Scientist: The target is a DUF2190 family protein from Porticoccus sp.: MSDSPVPNKSDGNVNTSPIAFQRVSEDGAITLGTRVVFLTQASTLAVTLAAPTNPDLDGQIMTIVAQTAHAHVITATDLINGDNDTLTFGGAIGDSCDIYADGGEYFTGNLTNVTVG
The starting nanobody, numbered sequentially, is: QVQLVEYGGGSVQAGGYLRLSCVASGSLLDFANIGWYRQAPGKERELVASIARRGTTNYADSVKGRFTISRDNAKNTVYLQMNSLKPEDTAVYYCAAVGIDTPPRYYWGQGTQVTVSS

Modelled complex:
Amino acid sequence: MSDSPVPNKSDGNVNTSPIAFQRVSEDGAITLGTRVVFLTQASTLAVTLAAPTNPDLDGQIMTIVAQTAHAHVITATDLINGDNDTLTFGGAIGDSCDIYADGGEYFTGNLTNVTVG
Amino acid sequence: QVQLVEYGGGSVQAGGYLRLSCVASGSLLDFANIGWYRQAPGKERELVASIARRGTTNYADSVKGRFTISRDNAKNTVYLQMNSLKPEDTAVYYCAAVGIDTPPRYYWGQGTQVTVSS
């Protein structure tokens, strides 16, 4: 299983420890290969999640957690549970989901106040 | 390259209605998700409504039952029908979409003002 830390933007918070995580504080793309994603923007995020085409990602779980009370939207077009496009957070701190990468797409688990669409 | 242009903003009295249009410079089939966000003065941007390529809609709780999002692929246009408007709906409304290009990215319109007076 690959656990490669991916550099953030110039002001990023991805550290070089064995457990890769990121804080997403502005619109943009989620960095693949991180295990935990904290949604930290004080307004609704509009972010994207690219296809997990690197086979080293197969079997990885990414947990995405809202740290701000907003209906954040993550878009992974046609990649979620076969053909869904979005994960929409309900707007409470602690809203969360797990997504499992396999075969170039994502599968959801443990949805807490997150809608797959 | 991608341009989204909002139309239909304006001023109405509470209880009124408006219909916003978002016209894309290309085919709507080139977007995975398209929808409406709003930002009131001194407030943070929030999702209002979105419609996915396959037709799944999402609405903010504050607009459910009052707003309806729809799309017309032949006209490359997404609509937001806003009924039973309240003063708290006053904001700049932005159209936003995610292209199918790799890497995926959001495209934003310039915004249109909606003002609801008591």
């Amino acid at each position: 299983m690959s656990d490669s830390p991916v550099p953030n933007k110039s002001d990023g918070n991805v550290n070089t420890s064995p457990i890769a995580f990121q804080r997403v504080s502005e619109d943009g793309a989620i960095t693949l290969g991180t295990r935990v994603v904290f949604l930290t923007q004080a307004s609704t995020l509009a972010v994207t999640l690219a296809a997990p085409t690197n086979p080293d990602l197969d079997g990885q779980i990414m947990t995405i957690v809202a740290q701000t009370a907003h209906a954040h939207v993550i878009t992974a077009t046609d990649l979620i549970n076969g053909d869904n496009d979005t994960l929409t957070f309900g707007g409470a701190i602690g809203d969360s989901c797990d997504i499992y990468a396999d075969g170039g797409e994502y599968f959801t688990g443990n949805l807490t106040n997150v809608t797959v669409g | 390259q991608v341009q989204l242009v909002e139309y239909g903003g304006g001023s109405v009295q509470a209880g009124g209605y408006l219909r916003l249009s978002c016209v894309a410079s290309g085919s709507l089939l080139d977007f995975a998700n398209i929808g409406w966000y709003r930002q009131a003065p001194g407030k943070e941007r929030e999702l209002v409504a979105s419609i996915a390529r396959r037709g799944t809609t999402n609405y903010a709780d504050s607009v459910k039952g009052r707003f309806t999002i729809s799309r017309d692929n032949a006209k490359n246009t997404v609509y937001l029908q806003m009924n039973s408007l309240k003063p708290e709906d006053t904001a700049v409304y932005y159209c936003a979409a995610v292209g199918i290009d790799t890497p995926p990215r959001y495209y934003w319109g310039q915004g249109t003002q909606v003002t609801v007076s008591s």

Colleague: All structures and binding outcomes here are computed predictions, with no experiments behind them.

Scientist: Does binding get worse or better with N33Y in CDR1?

Colleague: Worse, the prediction says. Asn33 rests against the target's Thr86, and with tyrosine no reliable pose emerges. The ring may be hard to accommodate in this arrangement.

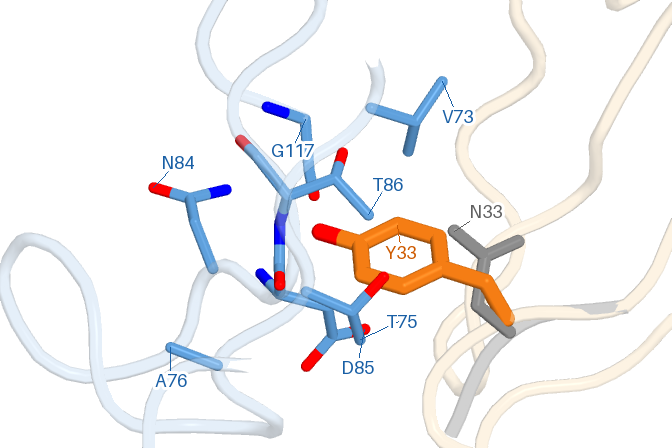
N33Y on the earlier pose near target Val73, Thr75 and Thr86, with the old side chain gray, the new orange and the target blue. Only one of the repeated predictions is pictured each time, with dashes for its possible hydrogen bonds; the discussion ignores those that don't recur across predictions.

Scientist: Would binding suffer with V98N in CDR3?

Colleague: Yes, it is predicted to suffer. Val98 packs against the target's Thr75, while asparagine leaves the placement uncertain. A polar amide probably substitutes poorly for that hydrophobic contact.

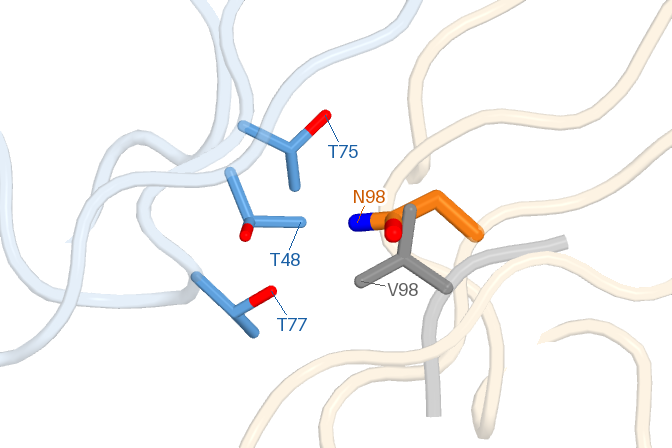
V98N near target Thr48, Thr75 and Thr77.

Scientist: Is the N33A version a better binder than the working design?

Colleague: No, a poorer one in the prediction, with no dependable pose. Alanine may be too short to preserve Asn33's contact with the target's Thr86.

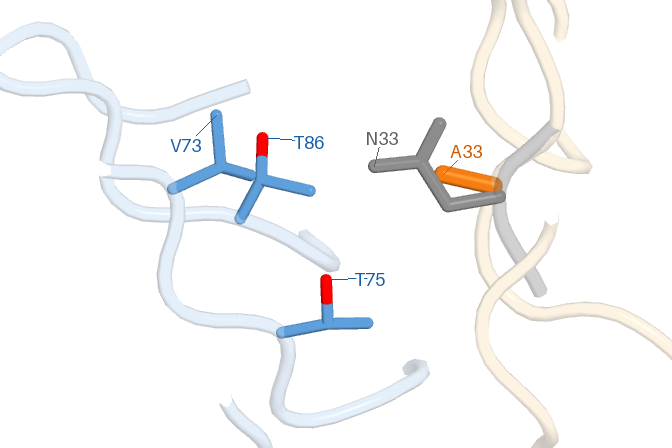
N33A on the earlier pose, near target Val73, Thr75 and Thr86.

Scientist: Does R54A in CDR2 make a weaker or stronger partner?

Colleague: Weaker, as modelled. Arg54 forms salt bridges with the target's Asp78 and Asp83. Alanine cannot pair with that acidic patch, which likely explains why the pose becomes uncertain.

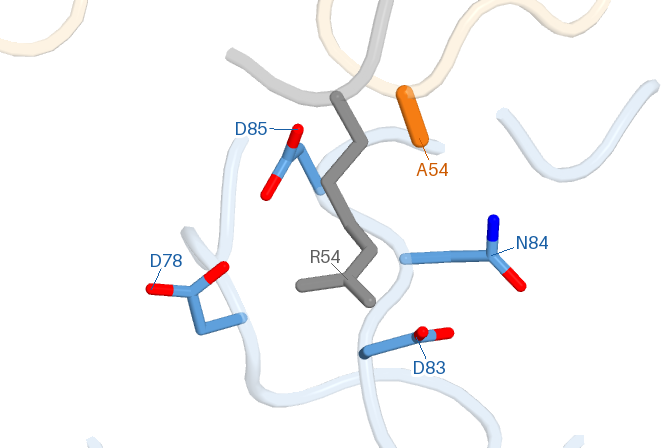
R54A near target Asp78, Asp83 and Asp85.

Scientist: Is binding enhanced by Y106L in CDR3?

Colleague: Yes, predicted binding is enhanced, and Leu106 joins the working design. Tyr106 lay against the target's Ala46, Val47 and Thr48 and hydrogen-bonded to Thr75. Leucine instead meets Thr44 as the binder shifts. Binder residues Asn33, Leu47 and Ala52 gain contacts with target Thr88, Ala71 and Gly117, respectively, while Ala32 and Glu44 lose some. The benefit may come from this repositioning.

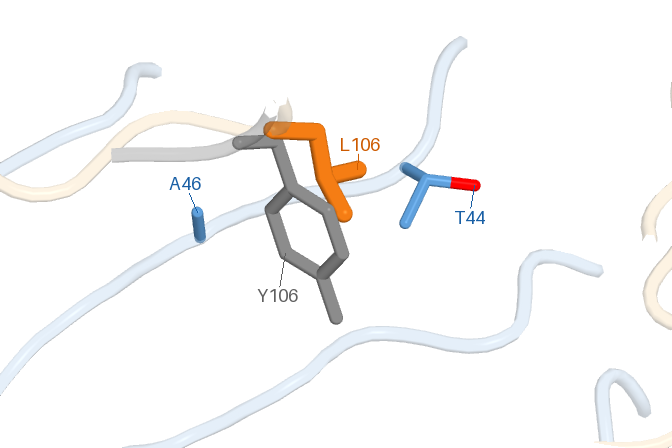
Y106L near target Thr44 and Ala46, with the old binder laid onto the new pose.

Scientist: Does P103S, also in CDR3, favour binding or disfavour it?

Colleague: The prediction favours it, so Ser103 stays. Proline had no consistent contact, and serine only grazes the target's Thr48. Neighbouring Pro104 trades target Val47 for Asp27, while the binder's Asn33 loses its hydrogen bond to Thr88 and Glu44 its packing against His70. These contacts don't explain the gain, though removing proline may let the loop relax.

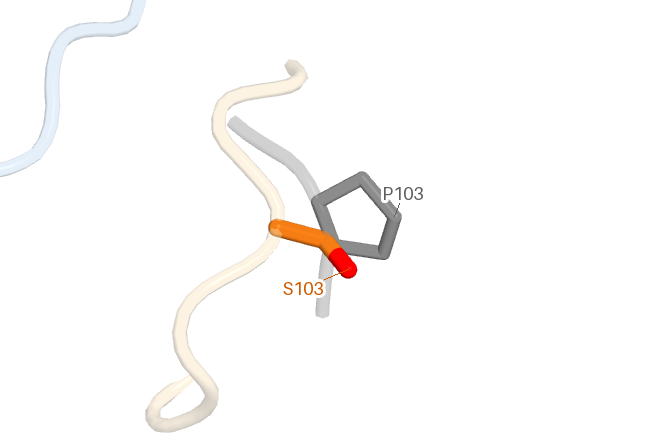
P103S, with no target residue close enough to draw.

Scientist: Is binding worse or better with V98T?

Colleague: Predicted to be much worse, with no trustworthy pose. Val98 now packs against the target's Val73. Threonine has nearly the same shape but puts a hydroxyl in place of a methyl, so, as with asparagine, polarity looks like the problem.

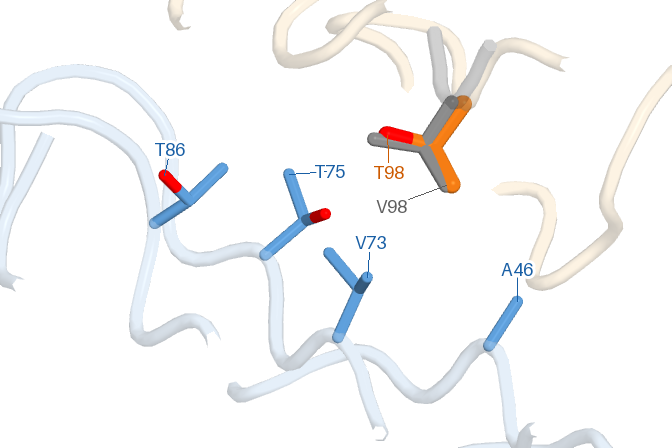
V98T near target Ala46, Val73, Thr75 and Thr86.

Scientist: Would binding suffer with A32S in CDR1?

Colleague: Yes, severely, according to the prediction. Ala32 just brushes the target's Thr75, Asp85 and Thr86, and serine leaves no convincing pose. Even an added hydroxyl may be too large or polar here.

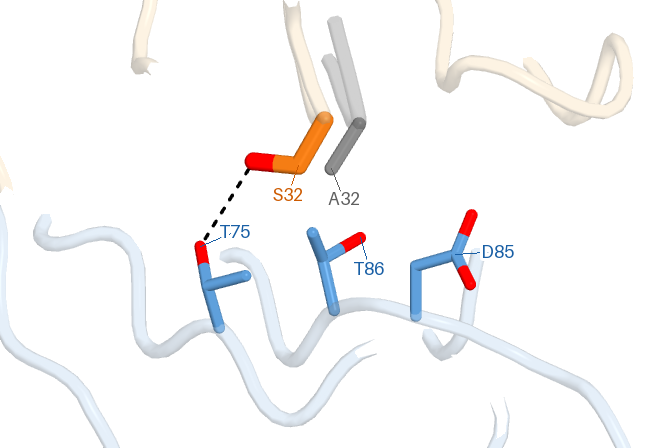
A32S near target Thr75, Asp85 and Thr86.

Scientist: Does I100L in CDR3 give a better binder than the working design?

Colleague: No, it is expected to be poorer. Both residues pack against the target's Thr77 and hydrogen-bond to it through their backbone. Elsewhere, the binder's Pro104 returns from Asp27 to Val47, and Glu44 regains its packing on His70. Isoleucine's branching may suit the loop better, but the contacts give no clear reason.

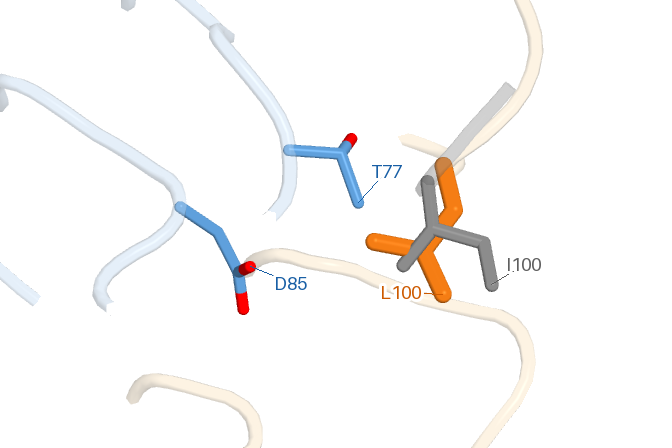
I100L near target Thr77 and Asp85.

Scientist: Is the N33E variant a weaker or stronger partner?

Colleague: Far weaker, the model suggests, and it has no settled pose. Asn33 now only skims the target's Thr86 and Thr88. Glutamate may bring an unpaired negative charge onto this uncharged patch.

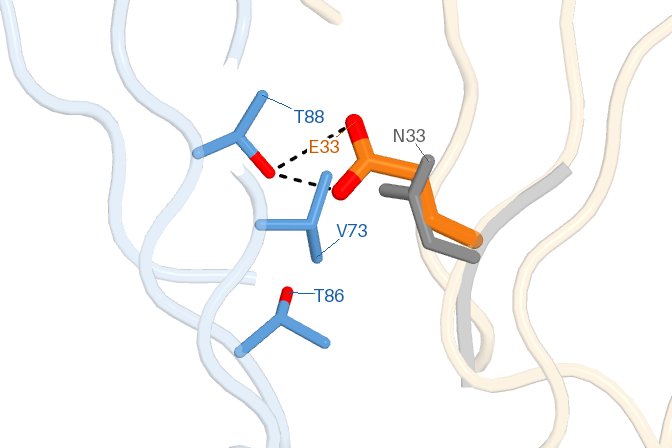
N33E near target Val73, Thr86 and Thr88.

Scientist: Is binding enhanced by going back with L106Y?

Colleague: No, predicted binding is greatly diminished. Leucine's contact with the target's Thr44 gives way to an uncertain pose. Tyrosine's bulk or its hydroxyl could be at odds with the shifted arrangement.

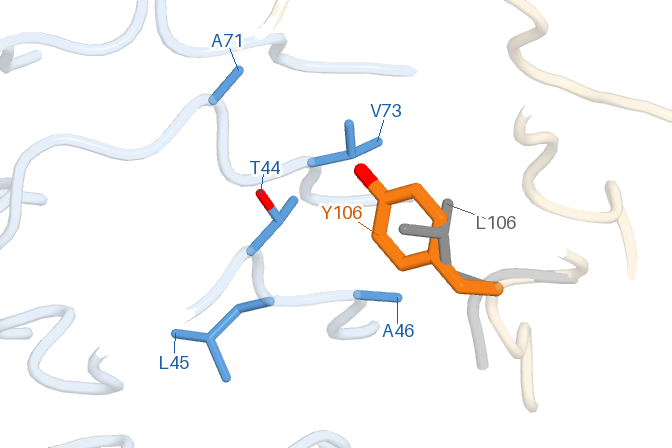
L106Y near target Thr44, Leu45, Ala46 and Val73.

Scientist: Does N58R in CDR2 favour binding or disfavour it?

Colleague: It disfavours it in the prediction. Asn58 rests on the target's Thr115, while arginine packs against and hydrogen-bonds to both Asn113 and Thr115. The extra contacts don't explain the loss, though immobilising a long, charged side chain could cost more than they repay.

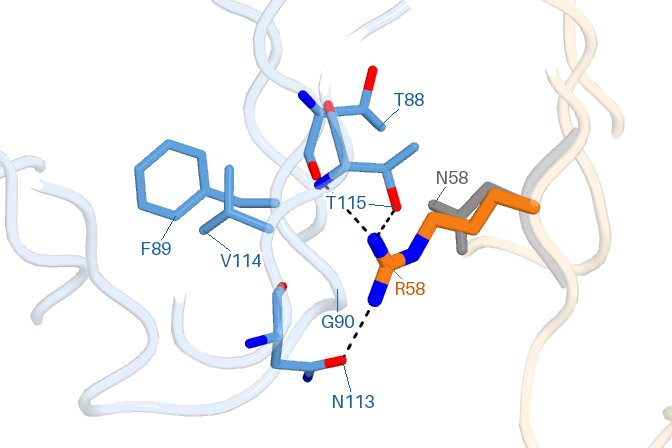
N58R near target Thr88, Asn113 and Thr115.

Scientist: Does binding get worse or better with L106F?

Colleague: Better, by prediction, and Phe106 enters the working design. Leucine reached only the target's Thr44, whereas the ring also covers hydrophobic Leu45, Ala46 and Val73. Since phenylalanine is tyrosine without the hydroxyl, that group looks like tyrosine's drawback.

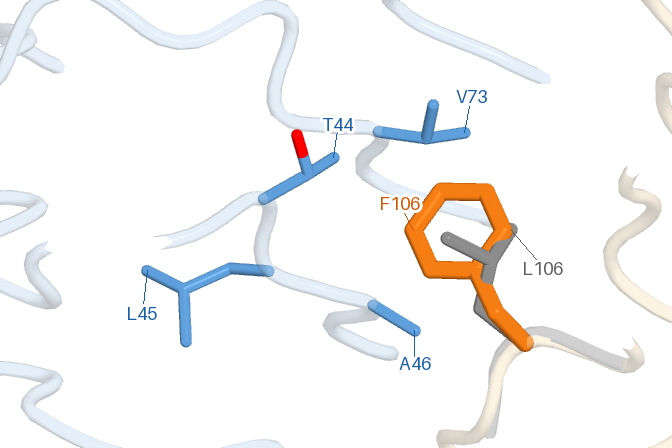
L106F near target Thr44, Leu45, Ala46 and Val73.

Scientist: Would binding suffer if N33Y were made now?

Colleague: No, it is predicted to hold steady, and we keep Asn33. Tyrosine replaces light contact with the target's Thr86 and Thr88 by packing on Val73 and Thr88. The same swap hurt the starting design, so the shifted pose may have made room for it.

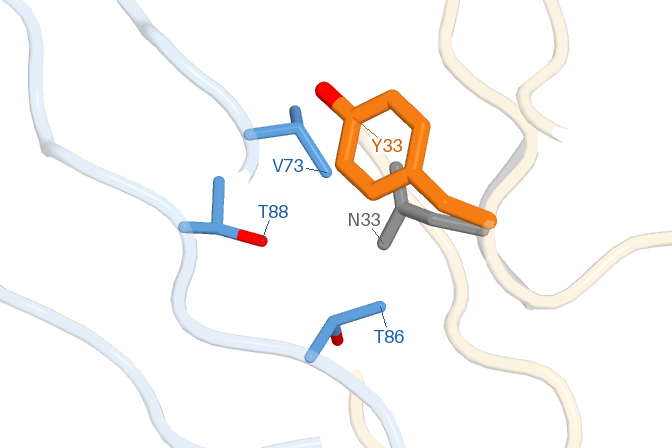
N33Y near target Val73, Thr86 and Thr88.

Scientist: Is the F31I version, in CDR1, a better binder than the working design?

Colleague: No, they are modelled as on par, so Phe31 remains. Neither side chain makes lasting contact with the target, which probably explains the indifference.

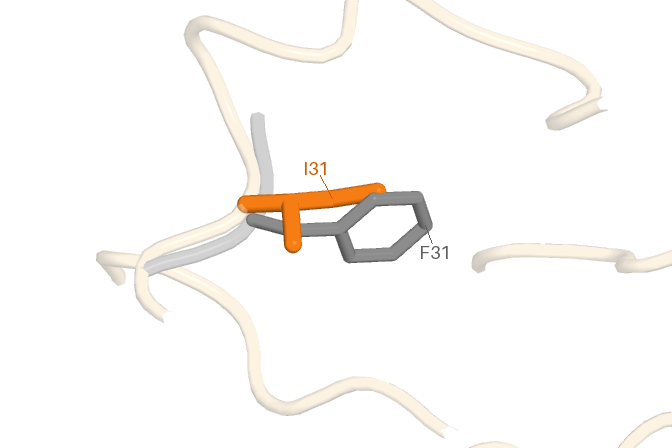
F31I, with no target residue near enough to show.

Scientist: Does R53L in CDR2 make a weaker or stronger partner?

Colleague: A much weaker one is predicted, with no reliable placement. Arg53 forms salt bridges with the target's Asp78 and Asp85. Leucine can't make them, and probably leaves those charges facing a greasy group.

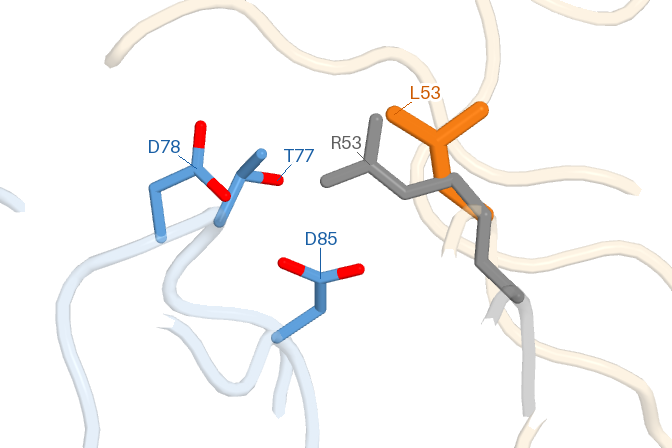
R53L near target Thr77, Asp78 and Asp85.

Scientist: Is binding enhanced by A32H?

Colleague: No, computed binding is sharply diminished. Histidine packs against the target's Thr75, Asp85 and Thr86, which alanine only brushed, and hydrogen-bonds to Thr77. But the binder's Ile100 loses both its packing and its backbone hydrogen bond to Thr77, and Pro104 leaves Asp27. Histidine seems to displace CDR3, and smaller gains at Asn33 and Pro104 don't compensate.

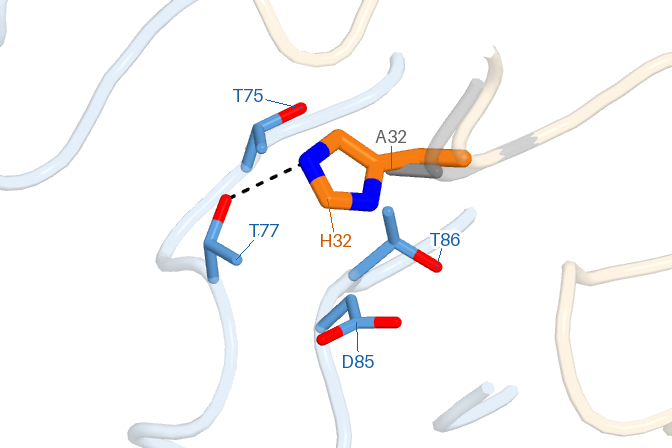
A32H near target Thr75, Thr77, Asp85 and Thr86.

Scientist: Does A52T in CDR2 favour binding or disfavour it?

Colleague: Neither, the prediction suggests, so Ala52 stays. Both side chains rest on the target's Gly117, and threonine finds no additional partner.

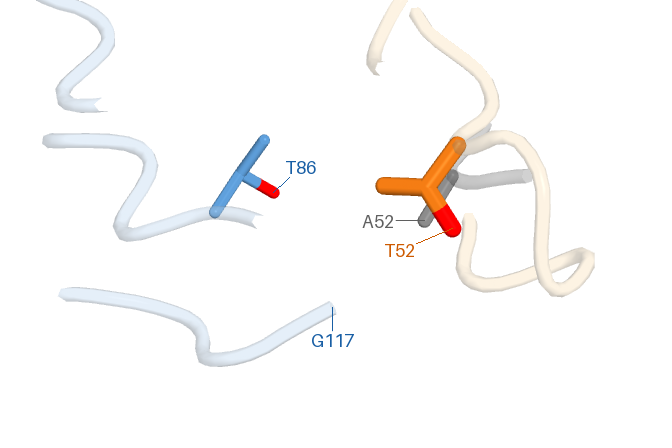
A52T near target Thr86 and Gly117.

Scientist: Is binding worse or better with A32K?

Colleague: Far worse, as predicted. Alanine's light touch on the target's Thr75, Asp85 and Thr86 is replaced by no dependable pose, despite Asp85 offering lysine an opposite charge. Together with serine and histidine, this suggests little room for anything larger or more polar.

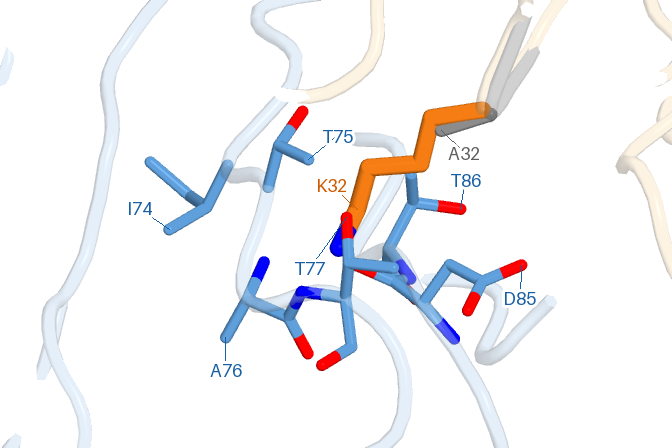
A32K on the earlier pose, near target Thr75, Thr77, Asp85 and Thr86.

Scientist: Which design comes out best overall?

Colleague: The one carrying P103S and Y106F. It is predicted to bind far better than the start, though its interface is modelled with only moderate confidence: QVQLVEYGGGSVQAGGYLRLSCVASGSLLDFANIGWYRQAPGKERELVASIARRGTTNYADSVKGRFTISRDNAKNTVYLQMNSLKPEDTAVYYCAAVGIDTSPRFYWGQGTQVTVSS

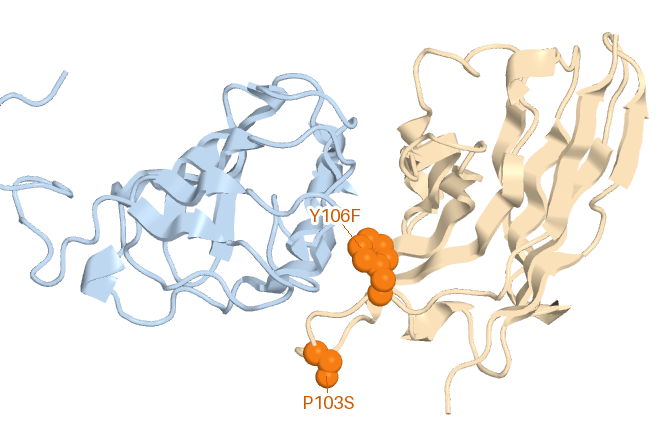
The final complex, with the target pale blue, the binder pale orange and the side chains changed from the start as orange spheres.

Scientist: So what does this target want from a binder?

Colleague: The predictions favour positive charge and well-fitted hydrophobic packing. The binder's Arg53 and Arg54 pair with the acidic patch formed by target Asp78, Asp83 and Asp85. Phe106 offers a ring without a hydroxyl to target Thr44, Leu45, Ala46 and Val73. Position 98 prefers nonpolar valine, and Ile100 holds target Thr77. Serine is preferred to proline at 103, beside Pro104, which lies against target Asp27, Gly28 and Thr48. The framework's Glu44 and Leu47 add contacts with target His70 and Ala71.

The predictions argue against removing either arginine, enlarging Ala32, making 98 polar, or placing glutamate at 33, leucine at 100 or tyrosine at 106. Positions 31 and 52 tolerate the swaps tried. Extra contacts alone are a poor guide, since Arg58 and His32 both add them and both lower predicted binding.